A minibinder against a bacterial DUF559 domain-containing protein

The binder covered a surface of a bacterial DUF559 domain-containing protein made of short strands, their connecting loops and one flank of a helix. This surface offered exposed backbone for hydrogen bonding and a leucine-rich patch bordered by polar side chains. The 84-residue binder laid its N-terminal tail along a strand and set its first helix across the patch, with a loop and the second helix alongside. All structures and outcomes described here came from computation, and none from experiment.

Target sequence: MTDAEKLLWSKLRNKQILGLQFYRQKPLLNFIVDFYCSSVNLVIECDGSQHYTNEGLEADRVRDEALAQLGLRVLRFDNGQVLREIDGVVQVVYQFIQQESPLY

Starting binder: SMREVDLADLSPAEVRRHFESNAEILLRYRARGLPILEIAAEIARAAVEASRDDPELREEVRSFLEQILRDSPDYDEIRRRVLA

Each trial made substitutions in the incumbent, the best design up to that point, and was compared with it.

1. I25W/I43Y enlarged two binder side chains: Ile25 in the first helix, which lay against target Leu28 and Tyr36, and Ile43 in the second, which met target Leu29. The variant underperformed the incumbent in silico. It could not be placed reliably on the target, perhaps because one or both aromatic rings were too bulky for the leucine patch.

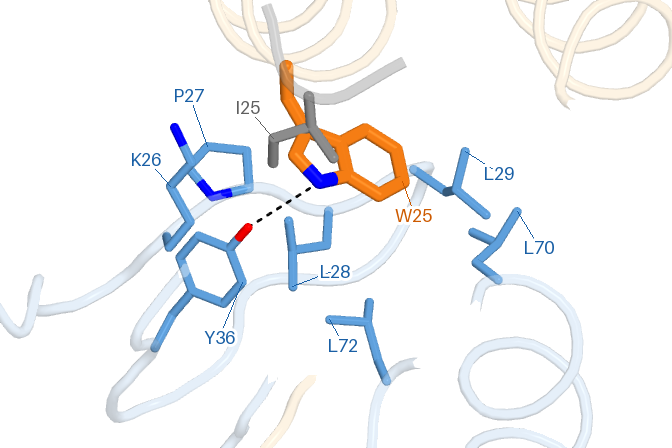
I25W near target Leu28 and Tyr36, with the old side chain gray, the new one orange and target residues blue. Only one of the repeated predictions is pictured each time, with dashes for its possible hydrogen bonds; a bond that most other predictions lack is treated as absent in the text.

2. V5R/L26K replaced binder Val5, which paired its backbone with target Asn30 and touched Phe31 and Ile32, and binder Leu26, which had no lasting contact. The computed result was about even, and the incumbent stayed. Arg5 kept the backbone bond and the contact with target Ile32 but lost Phe31, suggesting that the main chain mattered most here.

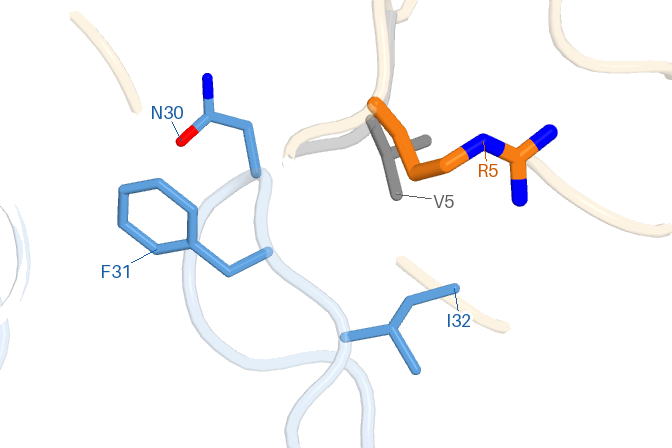
V5R beside target Asn30, Phe31 and Ile32.

3. E4V/N22M changed binder Glu4, which hydrogen-bonded to target Asn30 and touched Phe31, and binder Asn22, which rested on target Leu28 and Leu29 and bonded to the latter's backbone. In silico, the pair underperformed by a wide margin, and no trustworthy complex emerged. Neither new side chain could make the old hydrogen bonds, and covering a backbone group without a partner would probably be costly.

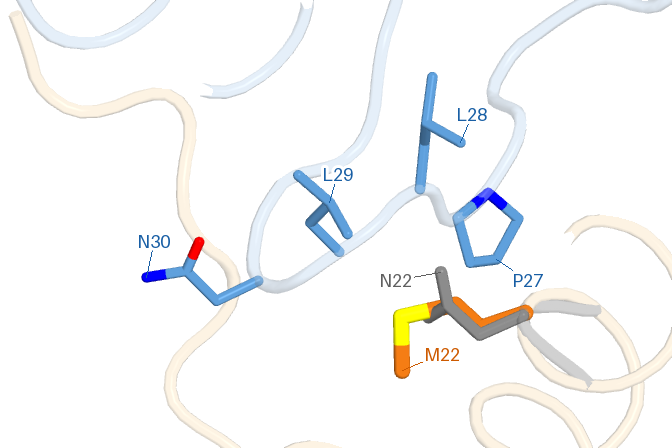
N22M, overlaid on the earlier pose, with target Leu28 and Leu29.

4. I25K/I43V returned to the binder isoleucines that covered target Leu28, Tyr36 and Leu29. This variant greatly underperformed in silico, and its placement was uncertain. The likeliest problem was a lysine charge against a hydrophobic surface, although the shorter valine may also have loosened the packing.

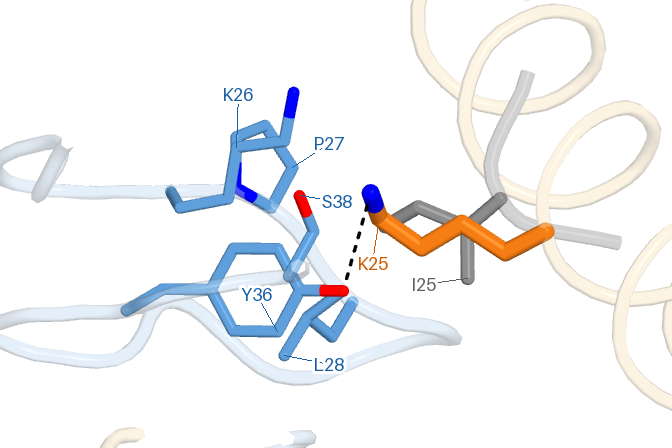
I25K with target Lys26, Leu28 and Tyr36.

5. S21M/E24V altered both binder partners of target Lys26. Ser21 hydrogen-bonded to it and to the backbone of target Pro27, against which it also sat, while Glu24 supplied a salt bridge. The design underperformed heavily in silico. With no dependable structure to inspect, I could only infer that two nonpolar side chains left the lysine poorly satisfied.

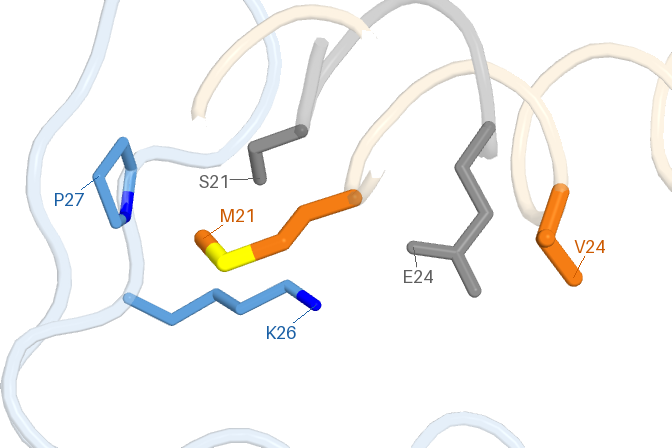
S21M/E24V opposite target Lys26 and Pro27.

6. R17T/H18N shortened two first-helix residues that leaned on target Pro27. Binder Arg17 also bonded to the backbone of target Gln25, and binder His18 to that of target Leu29. The variant underperformed in silico and gave no convincing binding geometry. The replacements were still polar, but may have lacked the reach to meet those backbone groups and cover the proline.

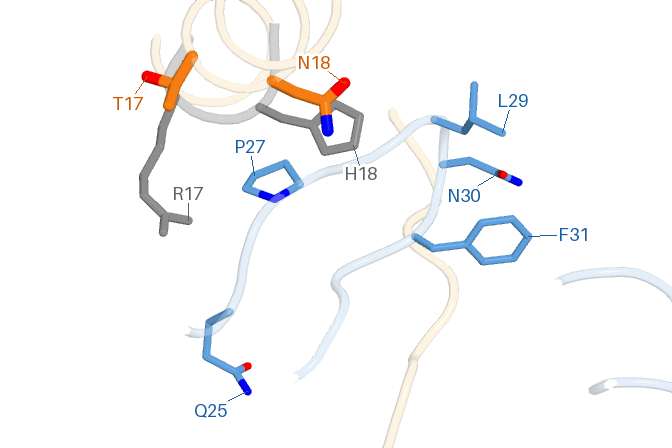
R17T/H18N near target Gln25, Pro27 and Leu29.

7. R3W/S21E changed binder Arg3, which paired backbones with target Ile32 and lay against it, and binder Ser21, the partner of target Lys26 and Pro27. The incumbent far outperformed this variant in silico. No reliable complex was predicted. Glutamate might seem suited to a nearby lysine, but like methionine it may have been too long for the serine's niche; the tryptophan's share remained unknown.

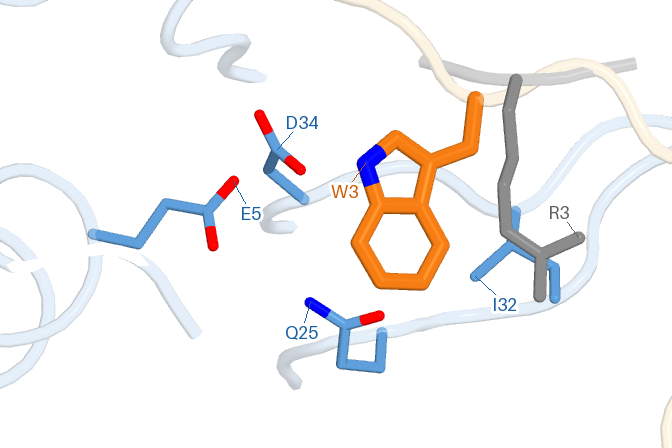
R3W with target Gln25, Ile32 and Asp34.

8. S1K/R3E again replaced binder Arg3, beside target Ile32, now together with binder Ser1, which touched target His51 and used its backbone to bond to target Glu5, Asp34 and Cys46. The variant roughly matched the incumbent in silico and was not kept. Lys1 lost only the bond to target Glu5, and Glu3 retained only the backbone pairing with target Ile32. A tail held largely through its main chain could plausibly tolerate such charge changes.

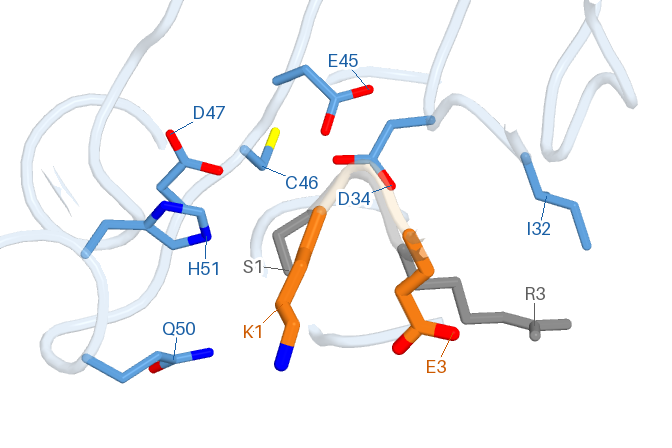
S1K/R3E among target Ile32, Asp34, Cys46 and His51.

9. S1G/I25V trimmed binder Ser1, seated among target Glu5, Asp34, Cys46 and His51, and binder Ile25, over target Leu28 and Tyr36. The design outperformed by a large margin in silico and became the incumbent. Gly1 bonded to target Glu5 and Cys46, and Val25 stayed on target Leu28. Binder Arg28 and Tyr29 gained contacts with target Ser38, while binder Arg17 released target Gln25 and Pro27. The smaller valine may have let the helix settle differently, but neither substitution was tested alone.

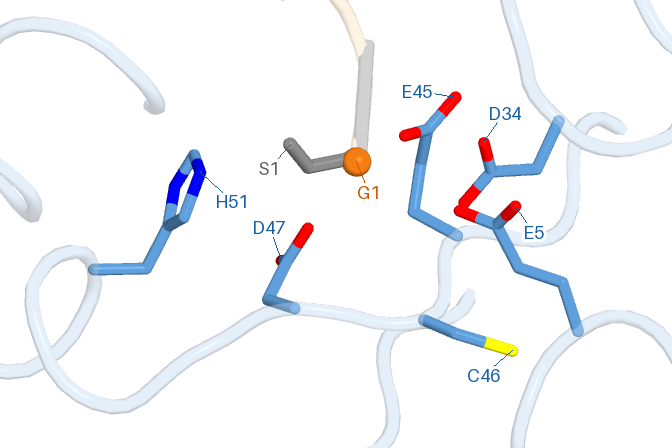
S1G near target Glu5, Asp34 and Cys46.

10. G1R/R3E replaced binder Gly1, bonded to target Glu5 and Cys46, and binder Arg3, paired with target Ile32. It strongly underperformed in silico. Arg1 nevertheless gained a salt bridge to target Glu5 and contacts with Asp34 and His51, and Glu3 kept its backbone bond. These local contacts did not explain the result, although binder Arg28 and Tyr29 did lose hold of target Ser38 farther away.

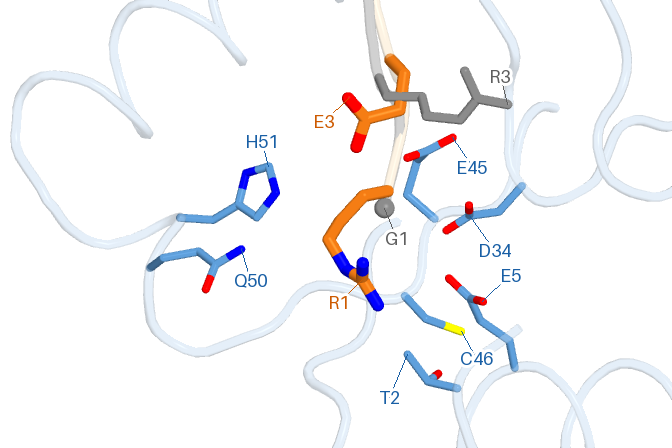
G1R/R3E with target Glu5, Asp34, Cys46 and His51.

11. R28K/I39L exchanged binder Arg28, against target Ser38, and binder Ile39, now against target Leu29, for close chemical relatives. Computed performance was essentially unchanged, so the incumbent remained. Lys28 hydrogen-bonded to target Ser38, and Leu39 added a contact with target Asn30. However, binder Tyr29 lost its bond to that serine and binder Ile36 left target Leu29, so gains and losses may have cancelled.

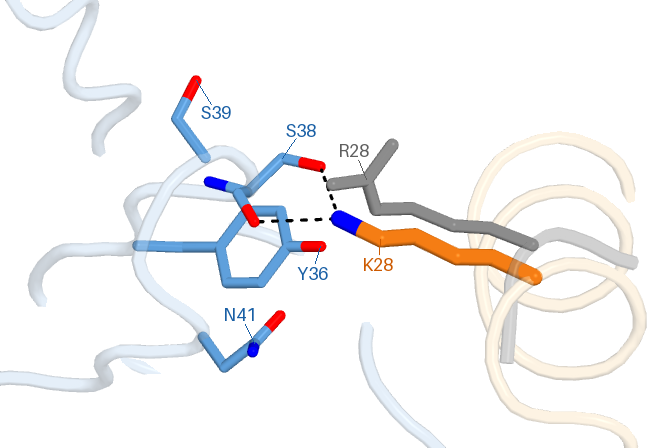
R28K beside target Tyr36, Ser38 and Asn41.

12. H18I/S21N changed binder His18 and Ser21, which both touched target Pro27 and between them bonded to target Lys26 and the backbones of Pro27 and Leu29. The variant underperformed severely in silico, with no credible docked arrangement. Isoleucine could not replace the histidine's hydrogen bond, and asparagine, though polar, may have crowded the serine's site.

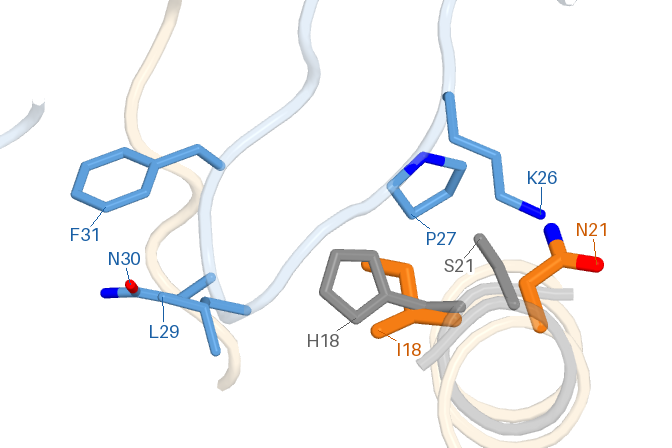
H18I/S21N facing target Lys26, Pro27 and Leu29.

13. G1S/I36P put serine back in place of binder Gly1, bonded to target Glu5 and Cys46, and changed binder Ile36, a loop residue touching target Leu29 and Gln69. The combination underperformed in silico. Ser1 kept both bonds and added target Asp34 and Asp47, whereas Pro36 only grazed target Leu70. Lost packing or a stiffened loop could have been responsible, though the serine could not be excluded.

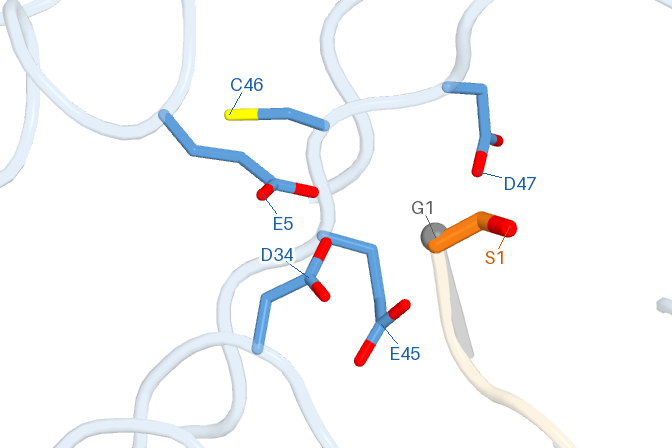
G1S among target Glu5, Asp34, Cys46 and Asp47.

14. I36P/I39A replaced two binder isoleucines that shared target Leu29, with Ile36 also reaching target Gln69. Again the incumbent outperformed the variant in silico. Pro36 rested on target Leu70, and Ala39 scarcely reached target Leu29. Thinner hydrophobic cover over that leucine was a plausible cause, and one shared with the previous trial.

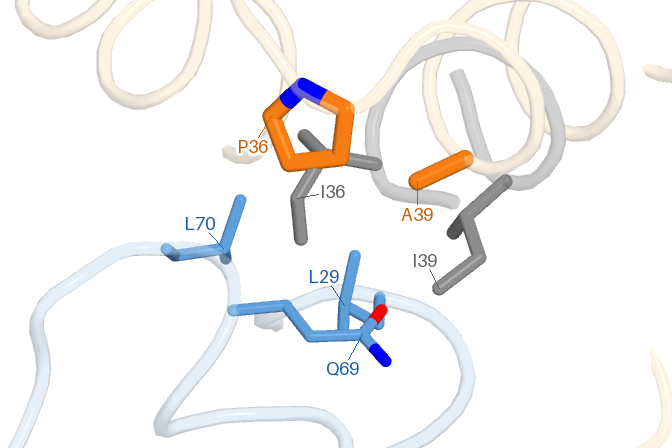
I36P/I39A near target Leu29, Gln69 and Leu70, with the old binder overlaid on the new pose.

15. Y29A/L34R changed binder Tyr29, which hydrogen-bonded to target Tyr36, Ser38 and Asn41 and lay on Leu70 and Leu72, and binder Leu34, a loop residue with no persistent contact. The variant outperformed in silico, and both substitutions were carried forward. Ala29 touched only target Leu70, but Arg34 bonded to the backbones of target Ala68 and Gln69 and stretched over Leu70 and Gly71. Binder Arg32 also gained a bond to target Asn41. Arginine suits the exposed carbonyls at a helix end, which may have outweighed the tyrosine's lost contacts.

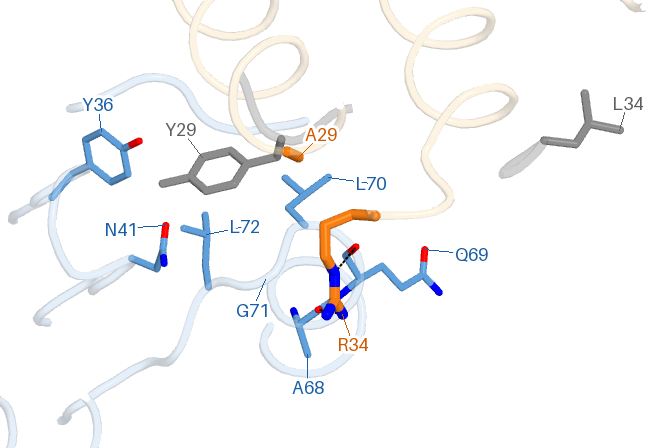
Y29A/L34R with target Asn41, Ala68, Gln69 and Leu70.

16. E24K/R32Y replaced binder Glu24, salt-bridged to target Lys26, and binder Arg32, bonded to target Asn41 and the backbone of Leu70. In silico, this design underperformed. Neither new residue held a stable contact, and binder Arg34 lost both of its bonds to the target backbone. Repulsion between the lysines and a disrupted network at the helix end were both reasonable explanations.

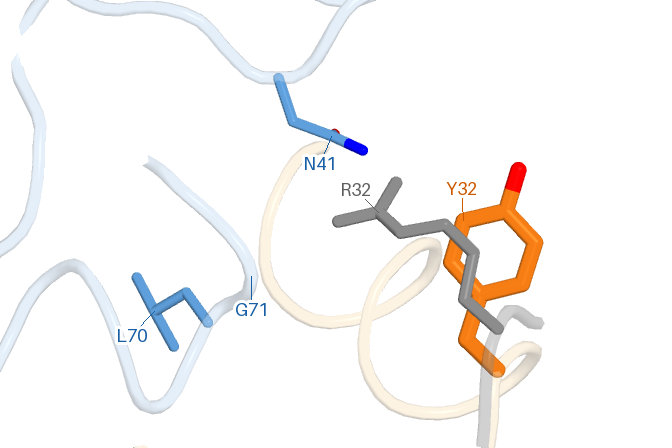
R32Y near target Asn41, Leu70 and Gly71.

17. V25L/A29Y enlarged binder Val25, by now on both target Leu28 and Tyr36, and binder Ala29, on target Leu70. The result underperformed the incumbent in silico. Leu25 additionally reached target Lys26, and Tyr29 recovered bonds to target Tyr36 and Asn41. Yet binder Arg32 lost its bond to that asparagine, and binder Arg34 its bonds to the helix end, suggesting that the added bulk displaced more useful interactions.

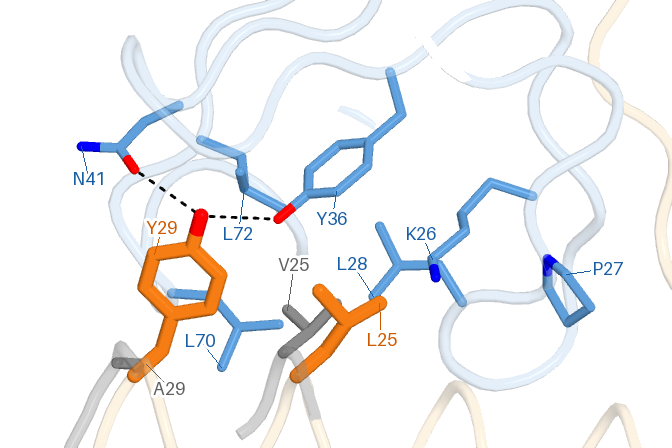
V25L/A29Y against target Leu28, Tyr36, Asn41 and Leu70.

18. G1E/E4D changed binder Gly1, whose backbone now bonded to target Glu5, Asp34 and Cys46, and binder Glu4, bonded to target Asn30. The variant ran about level in silico and was not adopted. Glu1 kept those bonds and added target Gly48 and His51, but pressed near the like charge of target Asp47. Asp4 traded its hydrogen bond for a salt bridge to target Arg63. Attraction and repulsion may have balanced out.

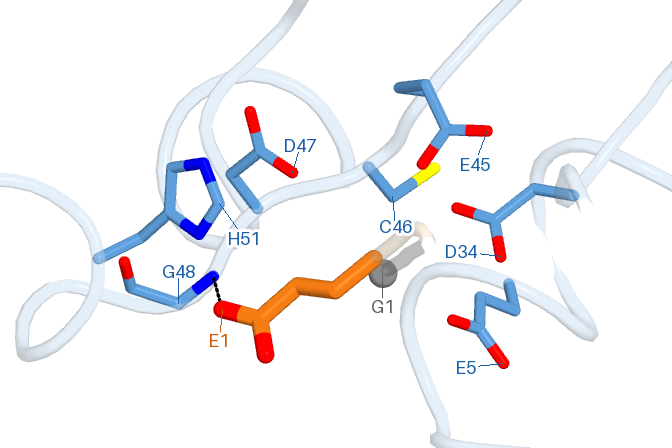
G1E beside target Asp47, Gly48 and His51.

The best design overall came from trial 15. It carried S1G/I25V/Y29A/L34R, far outperformed the starting binder in silico, and had a confidently predicted interface.

Final binder: GMREVDLADLSPAEVRRHFESNAEVLLRARARGRPILEIAAEIARAAVEASRDDPELREEVRSFLEQILRDSPDYDEIRRRVLA

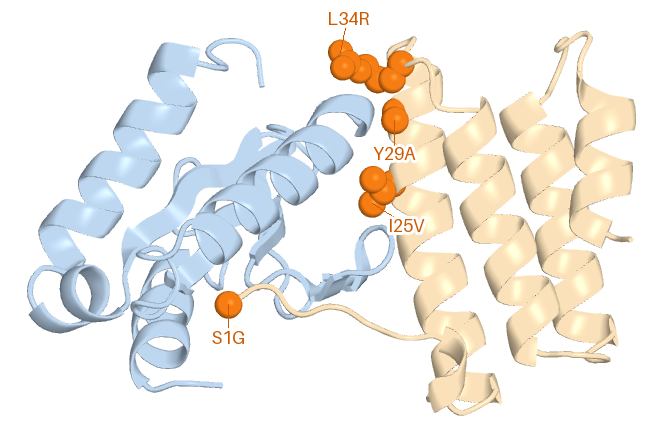
The whole final complex, with the target pale blue, the binder pale orange and side chains that differ from the start as orange spheres.

The predictions favored a binder tail held by its backbone, with positions 1, 3 and 5 paired to target Cys46, Ile32 and Asn30, and binder Met2 nestled against target Phe31 and Val33. Several side-chain changes in the tail were tolerated. Glycine was retained at position 1, although a variant with glutamate did about as well.

Along the first helix, they favored binder His18, Ser21 and Asn22 as polar partners for the target backbone, and an acid at position 24 facing target Lys26. Compact nonpolar residues at binder positions 25 and 29 suited the leucine patch, supported by isoleucines at 36, 39 and 43, while arginines at 32 and 34 engaged the end of the target helix.

Because substitutions always came in pairs, these individual preferences remained inferences. For predicted binding, the changes to avoid were bulk or charge at binder position 25, larger residues at 21, proline at 36, G1R combined with R3E, and loss of the polar side chains that met the target from Lys26 to Leu29.